# Reading a nanobody interface with a bacterial cupin domain

The target is a quercetin 2,3-dioxygenase C-terminal cupin domain-containing protein from Pseudomonas sp. BAY1663. The site is mostly beta strand, with a few adjoining loop residues, and the binder is a 122-residue nanobody.

Target sequence: MLGATVKAGETVEYRFCNRDRYGYLVLAKGQADVNGVSLNARDGAAIHGEQSIVVTATEDTELVLVDAAALH

Starting nanobody: QVQLVETGGGLVQAGGSLRLSCAASGNTSSIDRMGWYRQAPGKQRELVAAIRRSGTTYYADSVQGRFTISRDNAKNAVYLQMNSLTPEDTAVYFCNAVYASPLGLSRVPSYWGQGTQVTVSS

Computed backbone of the complex, before any changes:
Amino acid sequence: MLGATVKAGETVEYRFCNRDRYGYLVLAKGQADVNGVSLNARDGAAIHGEQSIVVTATEDTELVLVDAAALH
Amino acid sequence: QVQLVETGGGLVQAGGSLRLSCAASGNTSSIDRMGWYRQAPGKQRELVAAIRRSGTTYYADSVQGRFTISRDNAKNAVYLQMNSLTPEDTAVYFCNAVYASPLGLSRVPSYWGQGTQVTVSS
């Protein structure tokens, strides 16, 4: 589990080792664009099939991220 | 460093079209994502559209089907074709560029233009 604090206007990126991984991202506070999807505080996103997750904060934002293998 | 210059803003009647352009200069080889955000008076800045170097695109729901983002990697430029404009599209439009990062989580350099005004009258 990974966490980040992102100031408004700043960007963080999480790059997966491959496109078969799942990302689960939750905003604890703030507002951010996550791979083109706008999220607010306590919103979450499930991301799959992407090389990376790009988070551009539109307000001061705190997030947590889990990177998990696909289920068999 | 990356400098971003927006052009193509202006006044247009509802139902009309505009094409925004953003040219990047400086250390552009590391740029992965480019895109457009907008901010109307009294509102928070919001994503309009973004495109990766690979060509993968993302659009806000409010512009899907009306706006098209495209990219010329050789010119380090991104374009936003805006069709079927309505007064609700009135805003300052900002170009944004984001560097690629290594594996895992990192803060990445990102850059913003000064913005270009788009005004849609009825």
């Amino acid at each position: 589990m990974l966490g980040a604090t992102v100031k408004a206007g700043e960007t963080v990126e999480y790059r997966f080792c491959n496109r078969d991984r799942y990302g689960y991202l939750v905003l604890a506070k703030g507002q951010a664009d996550v791979n083109g999807v706008s999220l607010n505080a306590r919103d979450g996103a499930a991301i799959h099939g992407e090389q990376s997750i790009v988070v551009t904060a539109t307000e001061d934002t705190e997030l947590v991220l889990v990177d998990a293998a696909a289920l068999h | 460093q990356v400098q971003l210059v927006e052009t193509g803003g202006g006044l247009v009647q509802a139902g009309g079209s505009l094409r925004l352009s953003c040219a990047a200069s400086g250390n552009t080889s590391s740029i992965d994502r480019m895109g457009w955000y907008r901010q109307a008076p009294g509102k928070q800045r919001e994503l309009v559209a973004a495109i990766r170097r690979s060509g993968t695109t993302y659009y806000a729901d409010s512009v899907q089907g009306r706006f098209t983002i495209s990219r010329d990697n050789a010119k380090n430029a991104v374009y936003l074709q805006m069709n079927s404009l309505t007064p609700e599209d009135t805003a300052v439009y900002f170009c944004n560029a984001v560097y690629a990062s290594p594996l895992g989580l990192s803060r990445v350099p990102s850059y913003w233009g000064q913005g270009t005004q788009v005004t849609v009258s009825s």

Numbering runs sequentially along each chain, and mutations are always in the nanobody. Initially, CDR3 lies along the target strand from T11 to R15, while CDR1, CDR2 and the framework meet a patch around target D33, G36 and V54. All structures here are models, so every effect on binding is a prediction rather than a measurement.

## 1. A100V+G104R

Q: What happens when CDR3 takes A100V+G104R?

A: The mutant scores below the starting design, which remains the running best. A100 only grazes target E13, whereas G104 forms a backbone hydrogen bond with target R15. The mutant cannot be placed reliably. Added bulk may disturb the loop, but either mutation could be responsible.

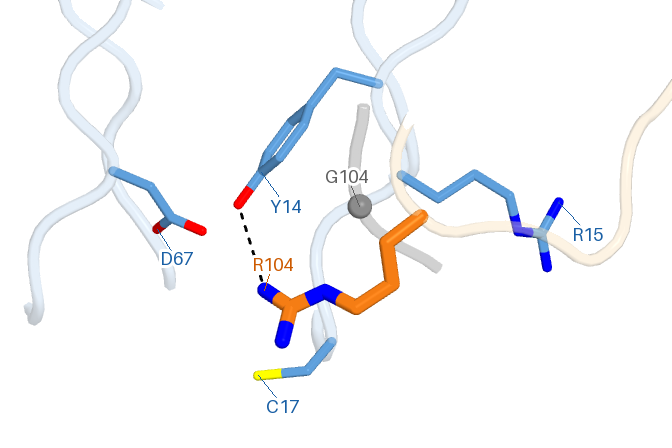
G104R near target Y14, R15 and C17, with the old side chain gray, the new one orange and target residues blue. Here and below, any dashes link polar atoms that lie close in one sampled model; the text goes by what most predictions agree on, which may be fewer bonds.

## 2. P102E+V108L+S110Q

Q: How does CDR3 respond to P102E+V108L+S110Q?

A: The modelled interface deteriorates, and the start is retained. P102 and S110 make only glancing contact, but V108 pairs its backbone with target T11 and packs against target T11 and E13. With no dependable pose for the mutant, lost proline rigidity and crowding by larger side chains both remain possible causes.

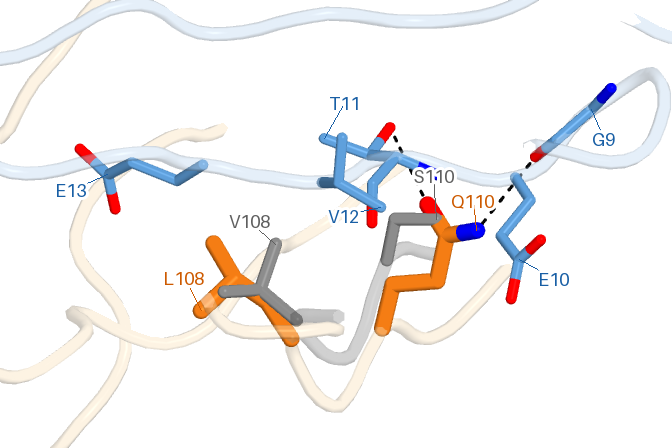
S110Q and V108L beside target G9 through E13.

## 3. Y58E

Q: What does Y58E do in CDR2?

A: It scores above the start and becomes the running best. The tyrosine rests against target N35 and G36, while the glutamate just brushes N35. Nearby, binder R33 loses its salt bridge and binder Y37 its hydrogen bond to target D33, which gains packing from Y37 and a hydrogen bond from the binder's L47 backbone. Binder D32 also escapes the like charge of target E13. That relief may help, but these mixed changes offer no clear explanation.

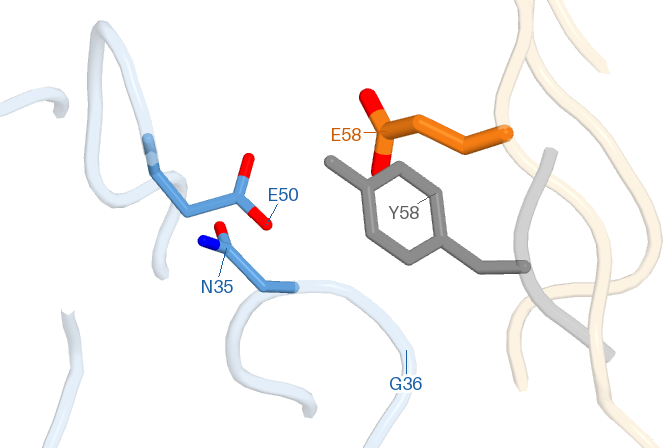
Y58E with target N35, G36 and E50.

## 4. L105I

Q: How does L105I fare in CDR3?

A: It is strongly disfavored by the calculation and is dropped. L105 nestles against target L2, V12 and Y14, a hydrophobic cluster. With isoleucine, no trustworthy pose emerges. Both side chains are equally large, but isoleucine branches closer to the backbone, so shape probably matters here as well as hydrophobicity.

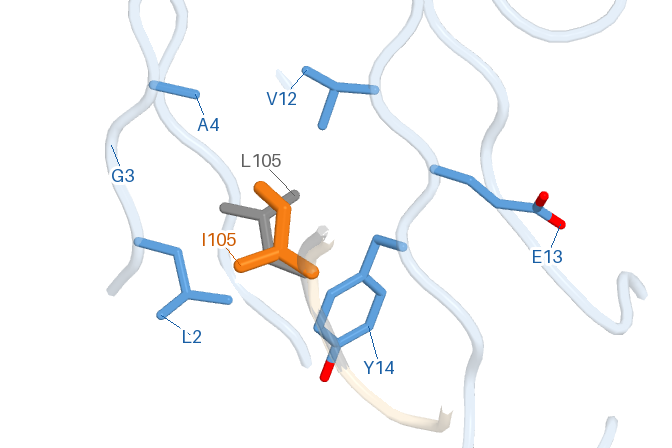
L105I among target L2, V12 and Y14.

## 5. G104Y+S110T

Q: What follows from G104Y+S110T in CDR3?

A: The pair is expected to hurt considerably, leaving the running best unchanged. G104 supplies a backbone bond to target R15, and S110 merely skims target G9 through T11. The mutant's placement is uncertain. Glycine permits backbone angles that other residues resist, making its loss a plausible cause, although S110T is not excluded.

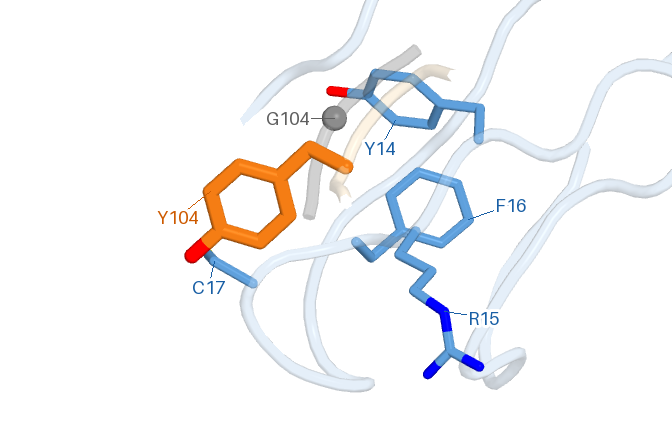
G104Y beside target Y14 through C17.

## 6. V108P+S110G

Q: What is the effect of V108P+S110G in CDR3?

A: The modelled interface improves greatly, and both mutations enter the running best. Proline lacks a backbone NH, and position 108 gives up its hydrogen bond and packing with target T11 while still touching target E13. G110 has no persistent contact. Fewer contacts do not explain the gain; a stiff proline and a flexible glycine might together suit the loop's bound shape.

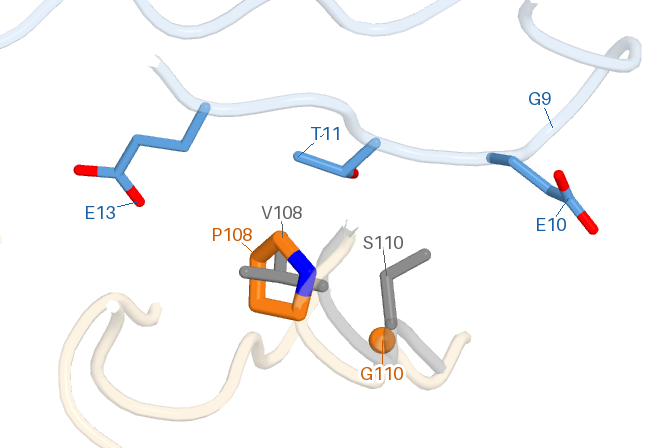
V108P and S110G near target G9, E10, T11 and E13.

## 7. D32Q+R107N

Q: How do CDR1 and CDR3 take D32Q+R107N?

A: The mutant scores far below the running best and is set aside. In the running best, D32 forms a salt bridge with target R15, while R107 hydrogen-bonds to the target T5 backbone and leans on target V12. The mutant yields no convincing arrangement. Glutamine lacks aspartate's charge and asparagine lacks arginine's reach, so either could contribute.

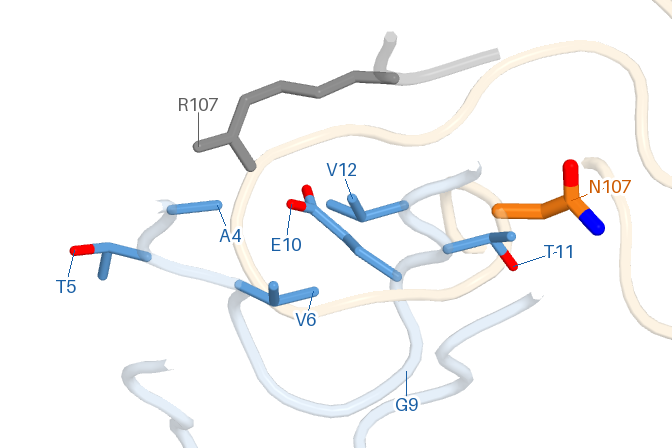
R107N near target T5 and V12, with the mutant laid onto the earlier design's pose.

## 8. S106N+P108V

Q: Where does S106N+P108V in CDR3 leave the design?

A: The calculation disfavors it, so the running best stands. N106 keeps the serine's backbone bond to target E13. V108 regains backbone pairing with target T11 and packs there instead of on E13, while binder S101 loses its hydrogen bond to E13. Restoring one bond may therefore come at a cost elsewhere in the loop.

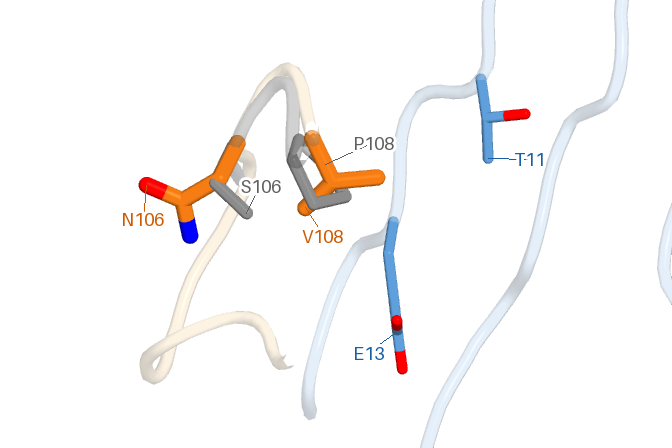
S106N and P108V alongside target T11 and E13.

## 9. S101G+S106N+P108V

Q: What does CDR3 make of S101G+S106N+P108V?

A: This mutant is favored by the calculation, and all three mutations carry forward. S101 uses its side chain to bond to target E13 and packs on target E13 and R15; G101 bonds to both through its backbone. N106 keeps its backbone link to E13, and V108 pairs with target T11 while packing on T11 and E13.

Binder R33 and Y37 recover their polar bonds to target D33, and binder L47 loses its own. Binder R52 leaves both a salt bridge with E13 and a repulsion from R15, while binder D32 again approaches E13. Only S101G distinguishes this mutant from the previous one, so glycine helps in this background, perhaps by letting the backbone settle against the strand.

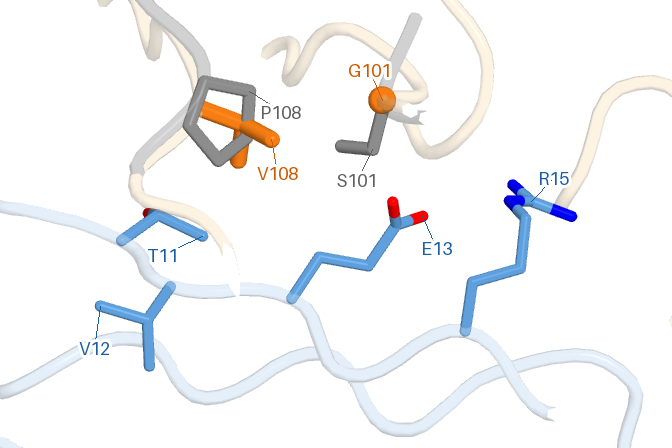
P108V and S101G along target T11, V12, E13 and R15.

## 10. V98T+L105I+N106M

Q: How does V98T+L105I+N106M in CDR3 compare?

A: The modelled interface deteriorates sharply, and none of these is kept. V98 packs against target T11, L105 occupies the hydrophobic cluster, and N106 pairs with the target E13 backbone. The mutant has no reliable pose to inspect. L105I is damaging by itself in mutant 4, so it may suffice here, leaving the other two unjudged.

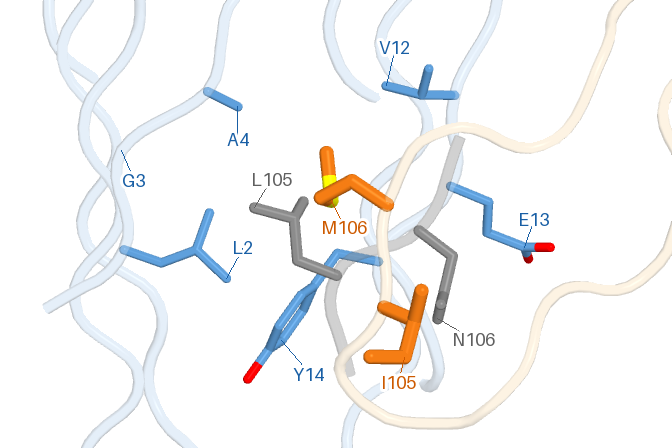
L105I and N106M near target L2, V12, E13 and Y14.

## 11. R52I

Q: What comes of R52I in CDR2?

A: It is expected to hurt badly, so the arginine stays. Binder R52 hydrogen-bonds to target N35 and to both the side chain and backbone of target S52. Isoleucine makes no lasting contact, although binder R107 gains packing on target V12. This polar patch appears to need a long hydrogen-bond donor.

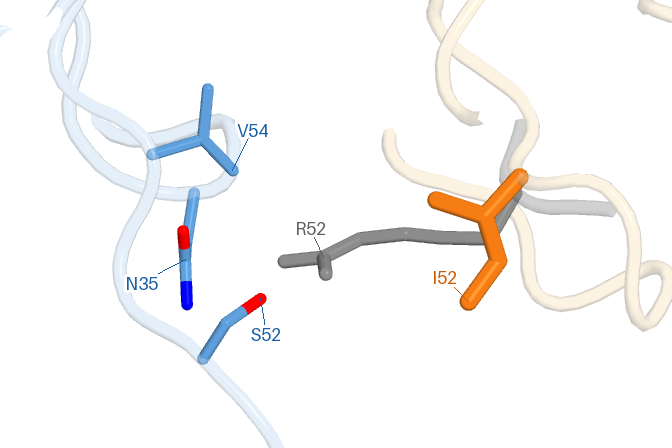
R52I facing target N35, S52 and V54.

## 12. V108L

Q: What does V108L do alone in CDR3?

A: It scores well below the running best and is discarded. Leucine retains the backbone bond to target T11 and the packing on target T11 and E13. Farther away, binder Y37 stops packing on target D33, binder R52 loses its bond to the target S52 backbone, and binder D32 moves away from E13. Local contacts do not explain the drop. Since valine and proline can both fit, leucine's extra length may nudge the interface out of alignment.

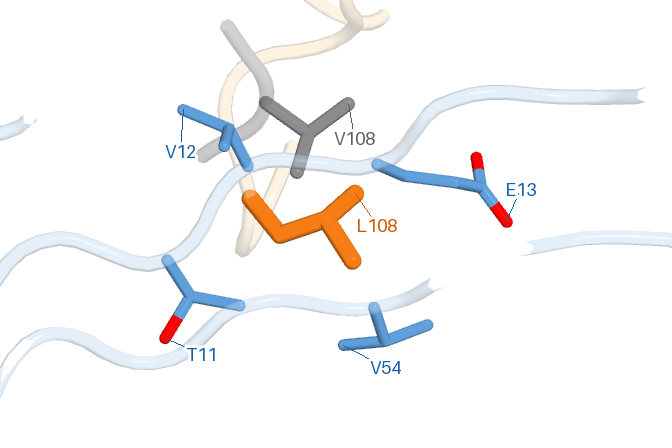
V108L with target T11, V12, E13 and V54.

## 13. G104N+R107Y

Q: How is G104N+R107Y in CDR3 received?

A: The calculation heavily disfavors it, and the running best holds. G104 bonds to the target R15 backbone and R107 to the target T5 backbone, but the mutant's position cannot be settled. Both residues may be hard to replace, though neither is ever changed alone.

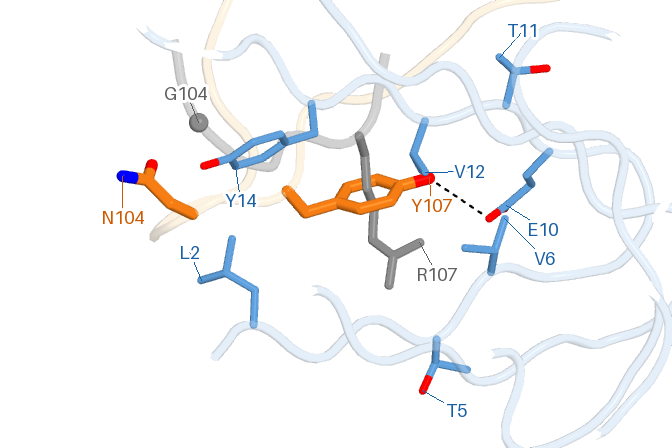
R107Y and G104N near target T5, V12 and Y14.

## 14. R33S

Q: What happens with R33S in CDR1?

A: The modelled interface deteriorates markedly, so R33 is retained. This binder arginine forms a salt bridge with target D33 and lies against target V54. Serine keeps neither contact, the nanobody shifts, and binder Y37 loses its packing on D33. Arginine's charge and length probably help hold this side in place.

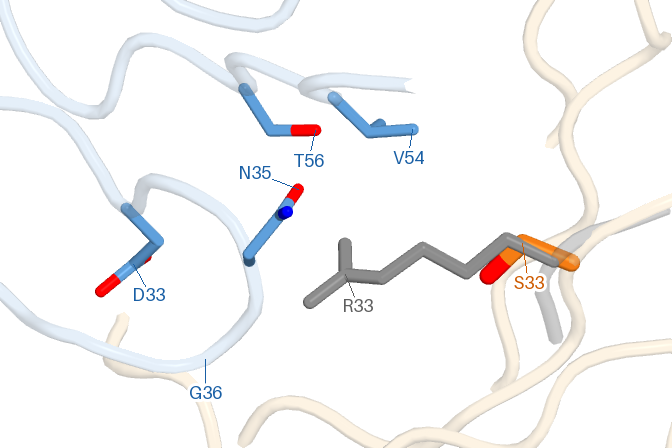
R33S opposite target D33 and V54.

## 15. Y59V

Q: What is the result of Y59V in CDR2?

A: It scores about level with the running best and is not adopted. The tyrosine hardly reaches target G36, and valine makes no regular contact, consistent with a peripheral position.

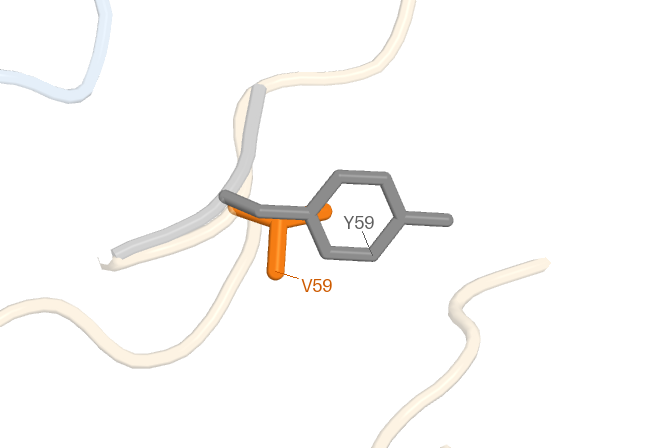
Y59V, with no target residue close enough to be drawn.

## 16. R52E+E58T+L103D

Q: How do CDR2 and CDR3 fare with R52E+E58T+L103D?

A: The mutant falls far below the running best and is not kept. E52 loses the arginine's bonds to target N35 and S52 and only grazes target R15. E58, which by now packs on target N35 and G36 and bonds to the G36 backbone, gives way to a threonine without stable contact. Position 103 moves from target R15 to target A4.

The whole nanobody shifts, and binder R33 abandons target D33 and V54 for a salt bridge with target E13, near the like charge of R15. Given R52I, losing that arginine is a likely contributor, but the other mutations may share responsibility.

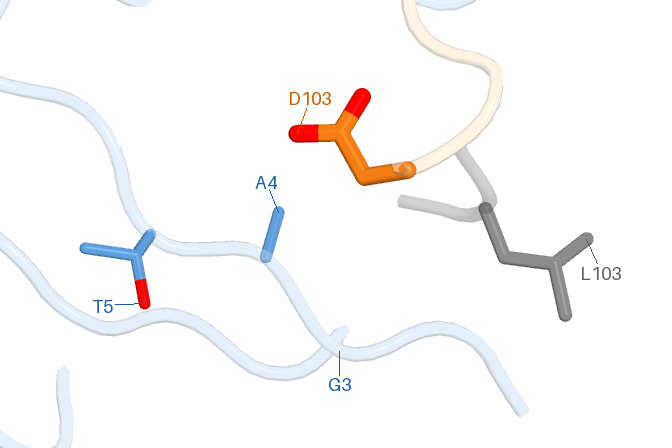
L103D near target G3, A4 and T5, with the old binder laid onto the new pose.

## The resulting design

Mutant 9 is the overall best. It carries Y58E+S101G+S106N+S110G, scores far above the start and has a confidently predicted interface.

Final nanobody: QVQLVETGGGLVQAGGSLRLSCAASGNTSSIDRMGWYRQAPGKQRELVAAIRRSGTTEYADSVQGRFTISRDNAKNAVYLQMNSLTPEDTAVYFCNAVYAGPLGLNRVPGYWGQGTQVTVSS

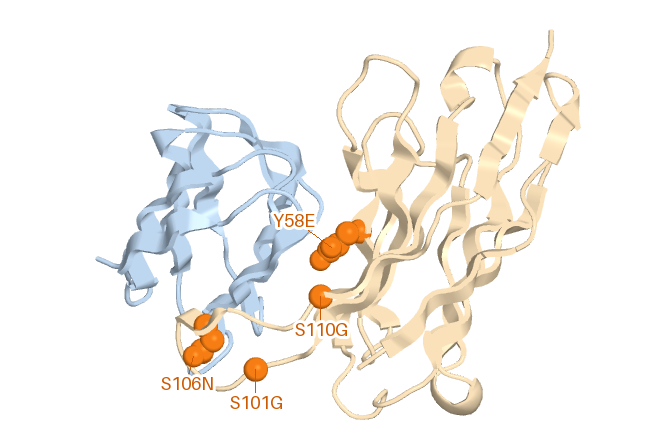
The whole final complex, with the target pale blue, the binder pale orange and side chains that differ from the start as orange spheres.

Along the target strand, the predictions favor CDR3 backbone pairing: binder G104 with target R15, N106 with target E13, and V108 with target T11. They favor leucine at binder 105 for the target's L2, V12 and Y14 cluster, a compact residue at 108, and glycine at 101 alongside N106 and V108. Support for binder G104, R107 and G110 comes only from combined mutations.

On the neighboring patch, the predictions favor long, positive side chains: binder R33 for target D33 and V54, and binder R52 for target N35 and S52. Glutamate is preferred to tyrosine at binder 58, while 59 tolerates valine. Framework Y37, Q44, L47 and W112 also make contact but remain untested. The calculations argue against isoleucine at 105, leucine at 108, replacing R33 or R52 with shorter, uncharged residues and, more tentatively, any side chain at 104.